The target is XRE family transcriptional regulator from an Elusimicrobiota bacterium; the sequence shown may be one domain of it.

Target sequence: MDTLAGQVGKNIRRYRMARRLSQEQLSERVDIHYTFLGHIERGNRLPSLNTLCRLAQALRVPISAFLKGISQTVPHLDP

Starting nanobody, numbered sequentially along the chain: QVQLQESGGGLVQAGGSLRLSCAASGYTGSIFFMGWYRQAPGKEREFVAAIILNLVTNYADSVKGRFTISRDNAKNTVYLQMNSLKPEDTAVYYCAAIGNWDSREVYWGQGTQVTVSS

Predicted structure:
């Protein structure tokens, strides 16, 4: 599990919870399976950029909100 | 294989300015992430500034208002304009790039020394 996917997933989960949406409710809005959203939030899967954009639209945040903190993870990624 | 070449480092007095450049070669297409990191002796490499998706700029709090990152997409080159330099900005500055969002593979330059004298 890499730290980039972990940070992106953490950001998504934070904004979903701020909107008081379950994973099932959010996944339905963006047309993905809720288990896939669970994997994304835990950092087991990195969403496609298209999926990331749809999540940003559903949560009414700019895509940059999900990218917060990823610059800090870069030194810890393998070459 | 992506190669990153930094340039523009040097010695400058406090209050001065420097402009760093990082040219990426060996990569075709858009680069997801290009950014600058710095490492002072005895410290961990720390984030300075980045451009993500050619749209989102991000800065460390310690450089906001003094440093500006920009990018020439036609050349896959990123620039760091450093103004109002302070002795605490002294470090080796490294360019980093992530080519493809999916790969998460990071490429690093060799670094360029910036020394700010008081």
């Amino acid at each position: 599990m890499d730290t980039l996917a972990g940070q992106v997933g953490k950001n998504i989960r934070r904004y979903r919870m701020a909107r008081r949406l379950s994973q099932e409710q959010l996944s339905e809005r963006v047309d993905i399976h809720y288990t896939f959203l669970g994997h994304i939030e835990r950092g087991n899967r990195l969403p496609s950029l298209n999926t990331l954009c749809r999540l940003a639209q559903a949560l009414r945040v700019p895509i940059s909100a999900f990218l917060k903190g990823i610059s800090q993870t870069v030194p810890h990624l393998d070459p | 294989q992506v190669q990153l070449q930094e340039s523009g480092g040097g010695l400058v007095q406090a209050g001065g300015s420097l402009r760093l450049s990082c040219a990426a070669s060996g990569y075709t297409g858009s680069i997801f992430f290009m950014g600058w990191y710095r490492q002072a002796p005895g410290k961990e490499r720390e984030f300075v500034a980045a451009i993500i998706l050619n749209l989102v700029t991000n800065y460390a709090d310690s450089v906001k208002g003094r440093f500006t990152i920009s990018r020439d997409n036609a050349k896959n080159t990123v620039y760091l304009q450093m103004n109002s330099l302070k002795p605490e900005d002294t470090a080796v500055y490294y360019c980093a790039a992530i080519g493809n969002w999916d790969s998460r593979e990071v490429y690093w330059g060799q670094g360029t020394q910036v020394t700010v004298s008081s």

Every structure and binding effect described here was computed by a model, and none of it should be taken as an experimental finding.

## Variant 1

Introducing phenylalanine 33 to serine, leucine 53 to methionine and glutamate 105 to aspartate together gave a large predicted decline in binding, so the starting design stayed the current lead. In the lead, binder Phe33 (CDR1) lay against target Ser71 and Val74, while Leu53 (CDR2) grazed Leu49 and Leu67 and Glu105 (CDR3) grazed Pro79. The model could not place the variant reliably, so its new contacts are unknown. Serine is small and polar, and probably a poor substitute for an aromatic ring beside Val74.

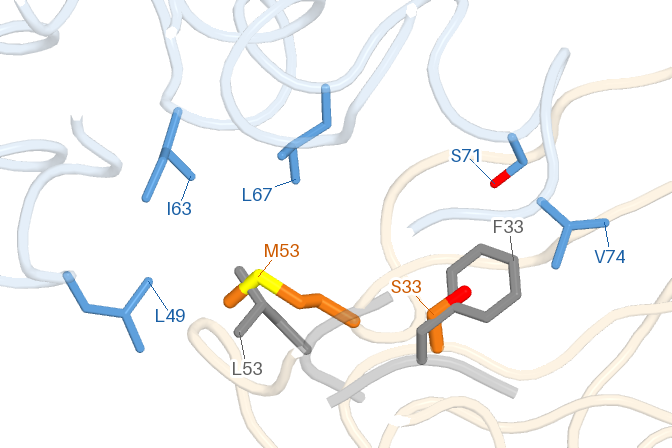
Phenylalanine 33 to serine and leucine 53 to methionine, with the old side chains in gray, the new ones in orange and target residues Leu49, Ile63, Leu67, Ser71 and Val74 in blue. The close-ups each come from a single predicted structure, whose polar contacts are dashed; the description keeps to bonds found in a majority of the models.

## Variant 2

Predicted binding to the target under phenylalanine 33 to leucine, valine 56 to isoleucine and alanine 96 to asparagine was severely impaired, and the current lead was kept. Binder Phe33 had its contacts with target Ser71 and Val74, Val56 (CDR2) sat on Ser64, and Ala96 (CDR3) touched Val74 lightly. No dependable placement emerged for the variant. Leucine kept position 33 greasy but lost the aromatic ring, which may have mattered; the other two mutations could equally have contributed.

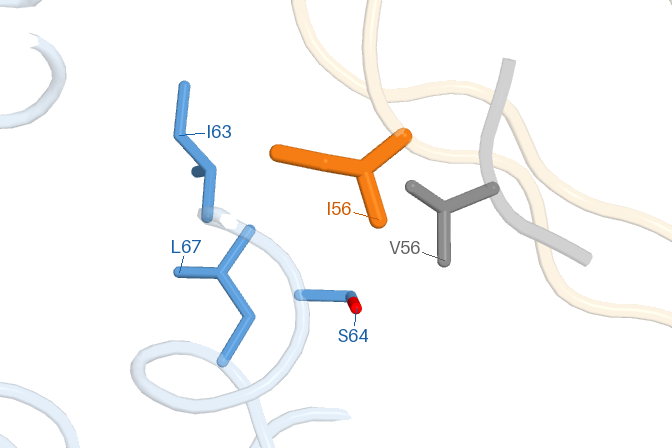
Valine 56 to isoleucine, with target residues Ile63, Ser64 and Leu67.

## Variant 3

The form of the binder carrying isoleucine 52 to leucine, isoleucine 98 to valine and arginine 104 to threonine was predicted to grip the target far less tightly, and the current lead was unchanged. Binder Ile52 (CDR2) had rested on target Ile70, and Ile98 (CDR3) had lightly touched Val74 and Leu77. Arg104 (CDR3) had formed a salt bridge with Asp2 and lain against Leu4 and Leu46. The variant's own contacts could not be read with confidence, but threonine has no charge with which to keep that salt bridge, a likely part of the loss.

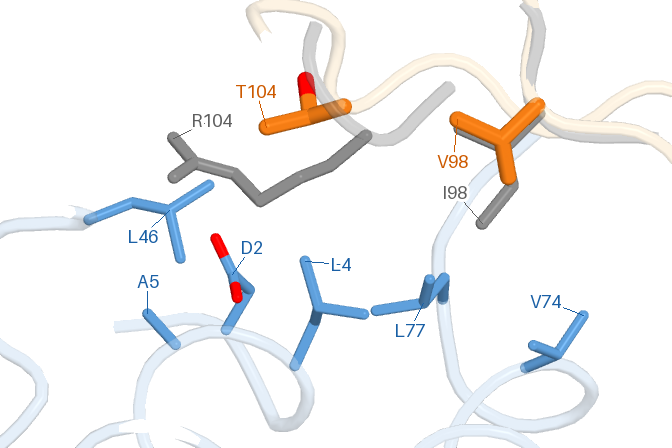
Arginine 104 to threonine and isoleucine 98 to valine, the variant laid onto the earlier design's pose, with target residues Asp2, Leu4, Ala5, Leu46, Val74 and Leu77.

## Variant 4

From what the model says, leucine 53 to tyrosine, asparagine 58 to glutamate and valine 106 to isoleucine together likely diminished binding, and the current lead stayed in place. Before the change, binder Leu53 grazed target Leu49 and Leu67, Asn58 (CDR2) grazed Ser71, and Val106 (CDR3) made firmer contact with Val74 and Leu77. The variant's placement was too uncertain to show which mutation cost most.

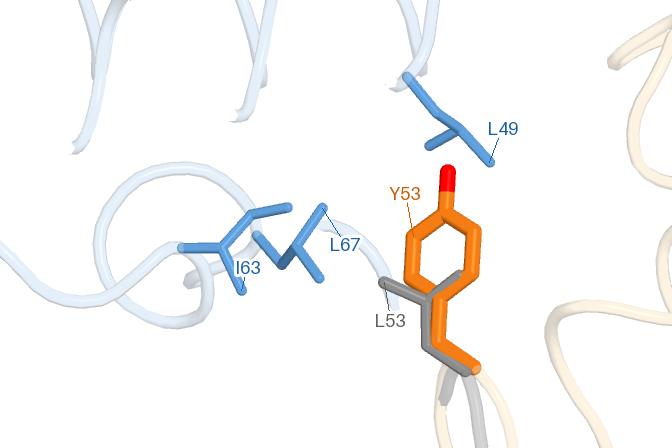
Leucine 53 to tyrosine, the variant laid onto the earlier design's pose, with target residues Leu49, Ile63 and Leu67.

## Variant 5

Introducing phenylalanine 32 to methionine, alanine 50 to leucine and glutamate 105 to phenylalanine gave a large predicted decline in binding, and the current lead held. Binder Phe32 (CDR1) had covered target Ile70, whereas Ala50 (CDR2) and Glu105 had only slight contact with Ser71 and Pro79. With no trustworthy placement for the variant, the contacts do not explain the result. Two of the replacements were much bulkier than the originals, which may have strained the fit.

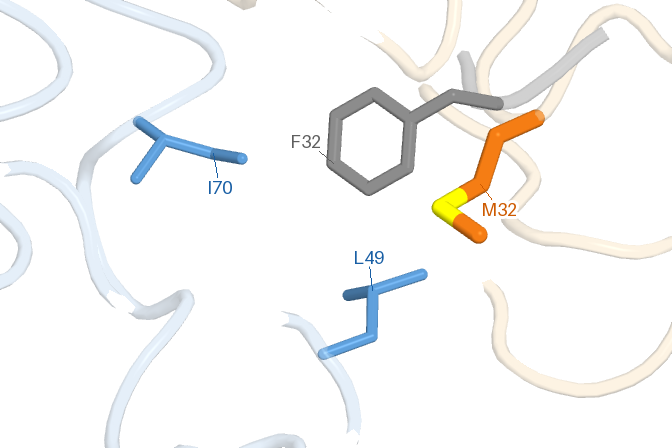
Phenylalanine 32 to methionine, the variant laid onto the earlier design's pose, with target residues Leu49 and Ile70.

## Variant 6

Predicted binding under valine 56 to serine, isoleucine 98 to leucine and arginine 104 to leucine was severely impaired, so the current lead was retained. Binder Val56 had sat on target Ser64, Ile98 had touched Val74 and Leu77, and Arg104 had paired with Asp2. The model again left the variant's position unresolved. Leucine could still meet greasy neighbors at position 104 but could not pair with Asp2, so the missing charge may have contributed.

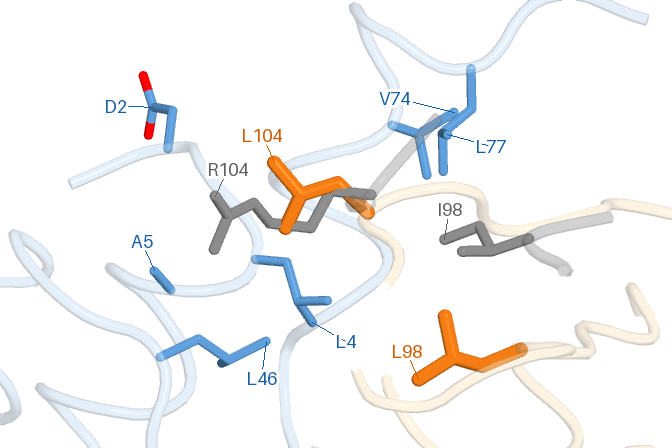
Arginine 104 to leucine and isoleucine 98 to leucine, with target residues Asp2, Leu4, Ala5, Leu46, Val74 and Leu77.

## Variant 7

The isoleucine 52 to valine, leucine 53 to valine and valine 106 to threonine form of the binder was predicted to grip the target far less tightly, and the current lead did not change. Binder Ile52 had met target Ile70, Leu53 had brushed Leu49 and Leu67, and Val106 had lain on Val74 and Leu77. The variant's contacts were not resolved. Threonine is close to valine in size but more polar, which probably suited the greasy pair at Val74 and Leu77 less well.

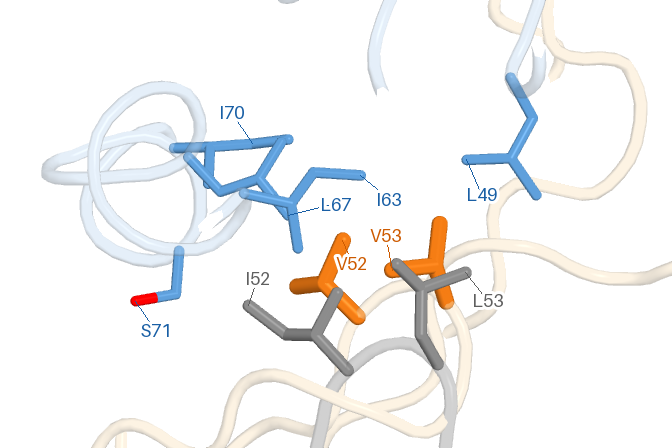
Isoleucine 52 to valine and leucine 53 to valine, with target residues Leu49, Ile63, Leu67, Ile70 and Ser71.

## Variant 8

From what the model says, leucine 55 to tyrosine, aspartate 102 to asparagine and glutamate 105 to valine together likely enhanced binding, and this variant became the current lead. Binder Tyr55 (CDR2) gained a light touch on target Ile63 and Asn102 (CDR3) one on Leu46, where the earlier residues had no steady contact. Val105 gave up the slight contact with Pro79, and Trp108 (framework) lost Val74. These small exchanges do not account for the gain.

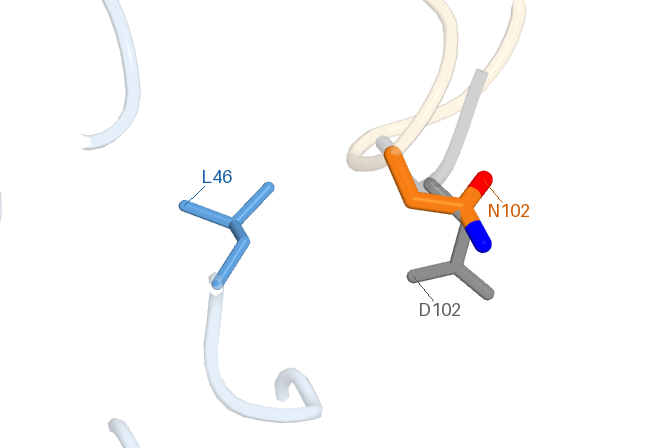
Aspartate 102 to asparagine, with target residue Leu46.

## Variant 9

Introducing phenylalanine 32 to tyrosine, tryptophan 101 to alanine and serine 103 to threonine gave a large predicted decline in binding, and the current lead stayed. Binder Trp101 (CDR3) had lain among target Val8, Leu46, Leu49, Leu52 and Leu67, its side chain hydrogen-bonded to the backbone of Pro47. Phe32 had only grazed Ile70, and Ser103 (CDR3) had no steady contact. The variant could not be placed confidently. Alanine is far too small to fill the tryptophan's space by itself, though the tyrosine may also have hurt.

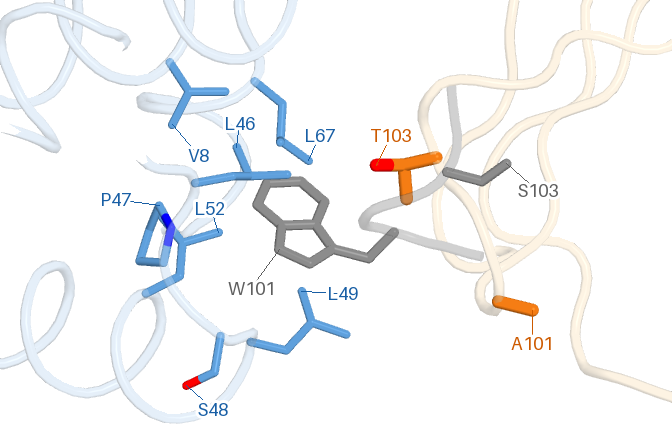
Tryptophan 101 to alanine and serine 103 to threonine, the variant laid onto the earlier design's pose, with target residues Val8, Leu46, Pro47, Ser48, Leu49, Leu52 and Leu67.

## Variant 10

Predicted binding under phenylalanine 32 to tyrosine, isoleucine 52 to valine and tryptophan 101 to alanine was severely impaired, and the current lead was kept. Binder Ile52 had rested on target Leu67 and Ile70, next to the broad contacts of Trp101, with Phe32 grazing Ile70. The new arrangement was unresolved, so the loss cannot be assigned to one position.

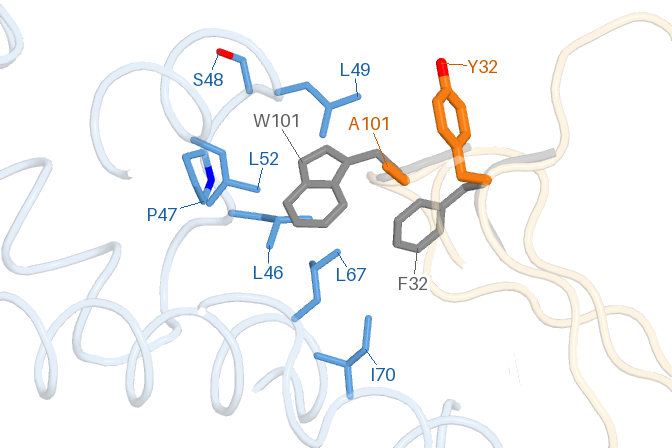
Tryptophan 101 to alanine and phenylalanine 32 to tyrosine, the variant laid onto the earlier design's pose, with target residues Leu46, Pro47, Ser48, Leu49, Leu52, Leu67 and Ile70.

## Variant 11

The phenylalanine 33 to isoleucine, valine 56 to isoleucine and asparagine 58 to glutamine form was predicted to grip the target far less tightly, leaving the current lead as it was. Binder Phe33 had met target Ser71 and Val74, Val56 had met Ser64, and Asn58 had hydrogen-bonded to Ser71. The variant gave no reliable contacts. As with leucine, isoleucine at position 33 was greasy but not aromatic, which may be why it fell short.

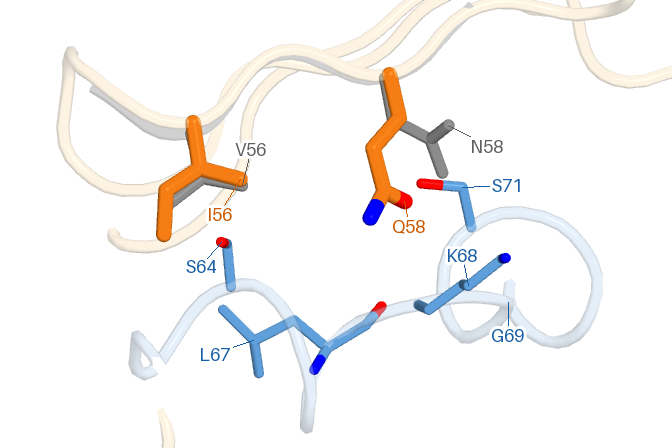
Asparagine 58 to glutamine and valine 56 to isoleucine, the variant laid onto the earlier design's pose, with target residues Ser64, Leu67, Lys68, Gly69 and Ser71.

## Variant 12

From what the model says, isoleucine 52 to valine, glycine 99 to alanine and tryptophan 101 to alanine together likely enhanced binding, and this variant became the current lead. Binder Ala101 gave up the tryptophan's wide contacts but paired backbone to backbone with target Leu4 and Ala5 and lay against Ala5 and Leu46. Phe32 moved onto Leu4 and Leu46, and Phe33 also reached Leu4. Val52 kept Leu67, Ala99 (CDR3) touched nothing steadily, and Asn58 lost its hydrogen bond to Ser71. The small alanine at 101 probably left room for this closer approach.

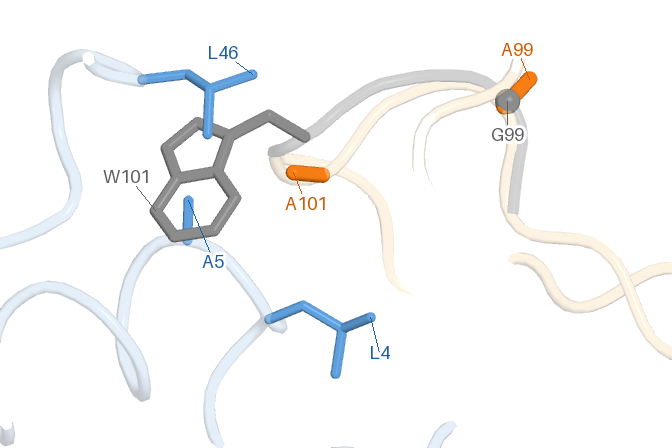
Tryptophan 101 to alanine and glycine 99 to alanine, the old binder laid onto the new pose, with target residues Leu4, Ala5 and Leu46.

## Variant 13

Introducing phenylalanine 32 to proline, serine 103 to aspartate and valine 106 to phenylalanine gave a large predicted decline in binding, and the current lead stayed. This time the contacts were readable. Binder Pro32 kept target Leu4 but lost Leu46, Asp103 grazed Thr3 and Leu4, and Phe106 lost both Val74 and Leu77. Phe33 left Ser71 and Val74 for Ile70, and Tyr37 (framework) lost Pro75. New contacts from Ala101 to Leu4 and from Asn102 to the backbone of Asn44 did not compensate. Phenylalanine was probably too large for the space valine 106 had filled.

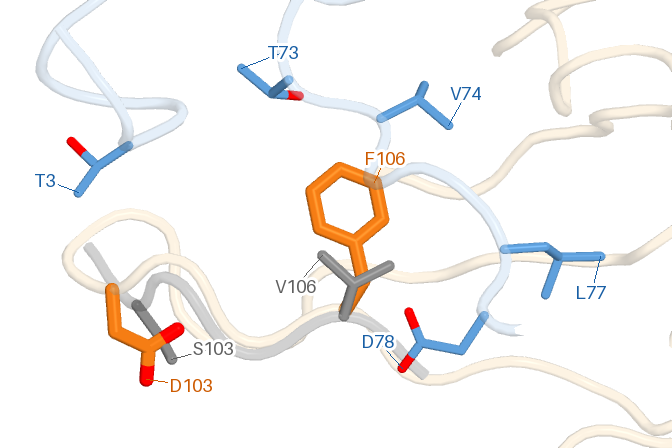
Valine 106 to phenylalanine and serine 103 to aspartate, with target residues Thr3, Thr73, Val74, Leu77 and Asp78.

## Variant 14

Predicted binding under valine 56 to phenylalanine, asparagine 58 to histidine and valine 106 to threonine was impaired, and the current lead was retained. The whole binder shifted on the target. Binder Phe56 traded Ser64 for Ile63 while keeping Leu67, His58 settled on Ile70, and Thr106 exchanged Val74 and Leu77 for Pro75. Phe33 lost Ser71 and Val74, and Tyr37 lost its hydrogen bond to the backbone of Ser71. The larger side chains in CDR2 may have pushed the binder out of its earlier seat.

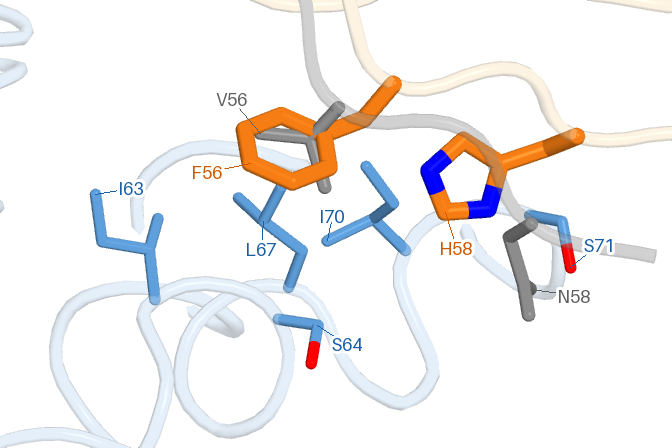
Valine 56 to phenylalanine and asparagine 58 to histidine, with target residues Ile63, Ser64, Leu67, Ile70 and Ser71.

## Variant 15

The leucine 53 to isoleucine, asparagine 102 to leucine and valine 105 to isoleucine form was predicted to grip the target more tightly, and it became the current lead. Binder Ile53 made firmer contact with target Leu49. Leu102 gave up a hydrogen bond to the backbone of Gly43 but lay against Ala5, Asn44 and Arg45, while Ile105 still only grazed Asp78. Arg104 gained a hydrogen bond to the backbone of Leu77. The greasy leucine at 102 probably covered more of the target's surface than asparagine had.

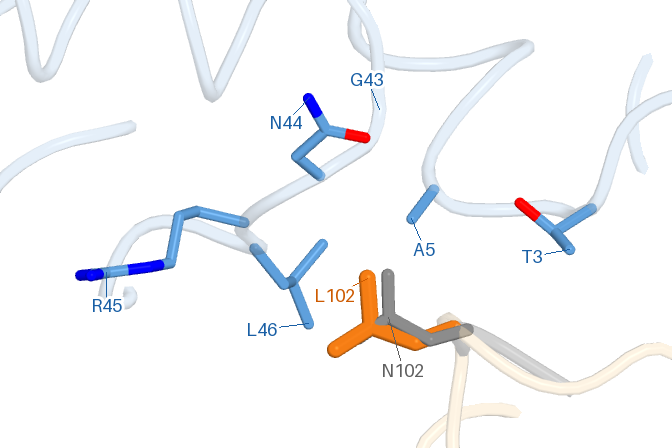
Asparagine 102 to leucine, with target residues Thr3, Ala5, Gly43, Asn44, Arg45 and Leu46.

## Variant 16

From what the model says, phenylalanine 33 to histidine, isoleucine 98 to valine and serine 103 to leucine together likely diminished binding by a large margin, and the current lead held. Binder Phe33 had touched target Leu4, Ser71 and Val74, Ile98 had touched Leu4 and Val74, and Ser103 had grazed Thr3. The variant's placement was not dependable. Histidine is aromatic but more polar than phenylalanine, which was probably a drawback between Leu4 and Val74.

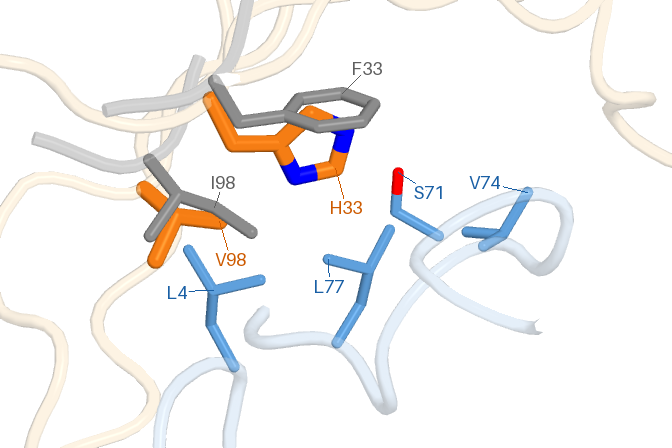
Phenylalanine 33 to histidine and isoleucine 98 to valine, with target residues Leu4, Ser71, Val74 and Leu77.

## Variant 17

Introducing valine 52 to leucine, alanine 101 to valine and serine 103 to glycine gave a large predicted decline in binding, and the current lead was unchanged. Binder Val52 had lain on target Leu67 and Ile70, Ala101 had held its backbone pairing with Leu4 and Ala5, and Ser103 had grazed Thr3. The variant's contacts stayed unresolved. Valine's extra bulk at 101 may have disturbed the close backbone approach.

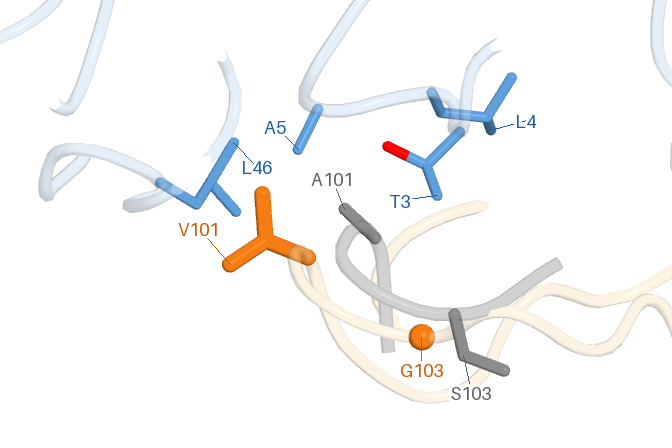
Alanine 101 to valine and serine 103 to glycine, the variant laid onto the earlier design's pose, with target residues Thr3, Leu4, Ala5 and Leu46.

## Variant 18

Predicted binding under leucine 102 to aspartate, serine 103 to threonine and arginine 104 to tryptophan was severely impaired, and the current lead remained. Binder Leu102 had covered target Ala5, Asn44 and Arg45. Arg104 had hydrogen-bonded to the backbones of Met1 and Leu77 and lain against Thr3 and Leu77. No reliable placement was found for the variant. Aspartate could not replace leucine's greasy contact with Ala5, a plausible part of the loss.

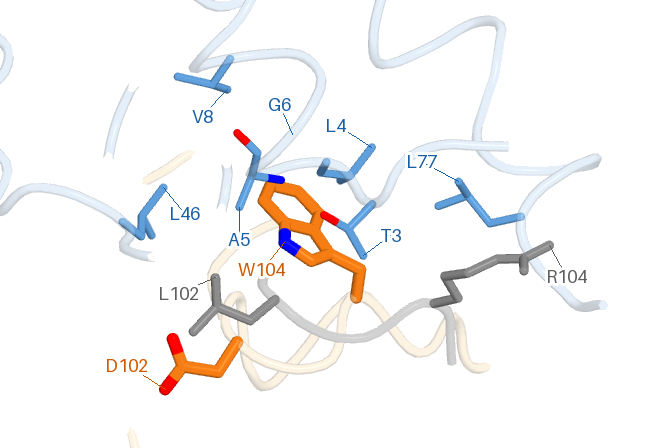
Arginine 104 to tryptophan and leucine 102 to aspartate, the variant laid onto the earlier design's pose, with target residues Thr3, Leu4, Ala5, Gly6, Val8, Leu46 and Leu77.

## Final design

The best design overall was variant 15, predicted to bind far better than the starting nanobody.

Final sequence: QVQLQESGGGLVQAGGSLRLSCAASGYTGSIFFMGWYRQAPGKEREFVAAIVINYVTNYADSVKGRFTISRDNAKNTVYLQMNSLKPEDTAVYYCAAIANALSRIVYWGQGTQVTVSS

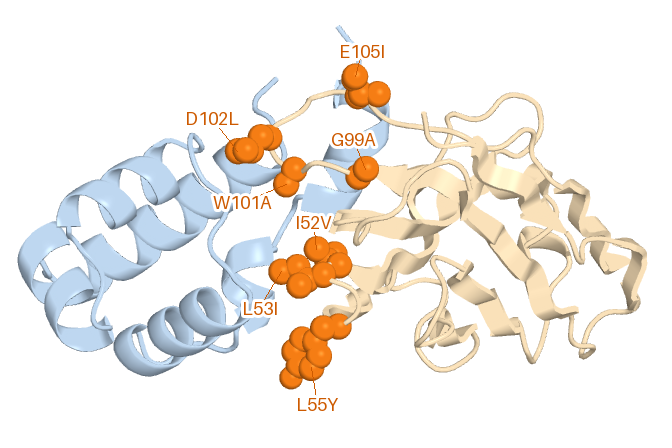
The whole final complex, with the target in pale blue, the binder in pale orange and the side chains that differ from the start as orange spheres.

## What this target wants from a binder

The predictions favor a largely greasy binder surface against target Leu4, Leu46, Leu49, Leu67, Ile70, Val74 and Leu77. Phenylalanine is favored at binder positions 32 and 33, since every replacement tried there came with a loss. Valine is likewise favored at 56 and 106, and isoleucine at 98. All those replacements came in groups, so the cost of each alone is uncertain.

Position 52 suits valine in the final setting, and 53 suits isoleucine, though valine at 52 also appeared in losing groups. At 101, alanine permits backbone pairing with target Leu4 and Ala5, but it succeeded only in one combination, so it depends on its surroundings. Leucine at 102 offers useful greasy contact. Arginine at 104 is worth keeping for its hydrogen bonds to the target's backbone; threonine, leucine and tryptophan all came with large losses.

The predictions advise against polar or charged residues in the greasy patches, against added bulk at 101 and 106, and against changing Ser103, where every group tested fared far worse. The gains at 55, 99 and 105 have little support in the contacts and deserve the least confidence.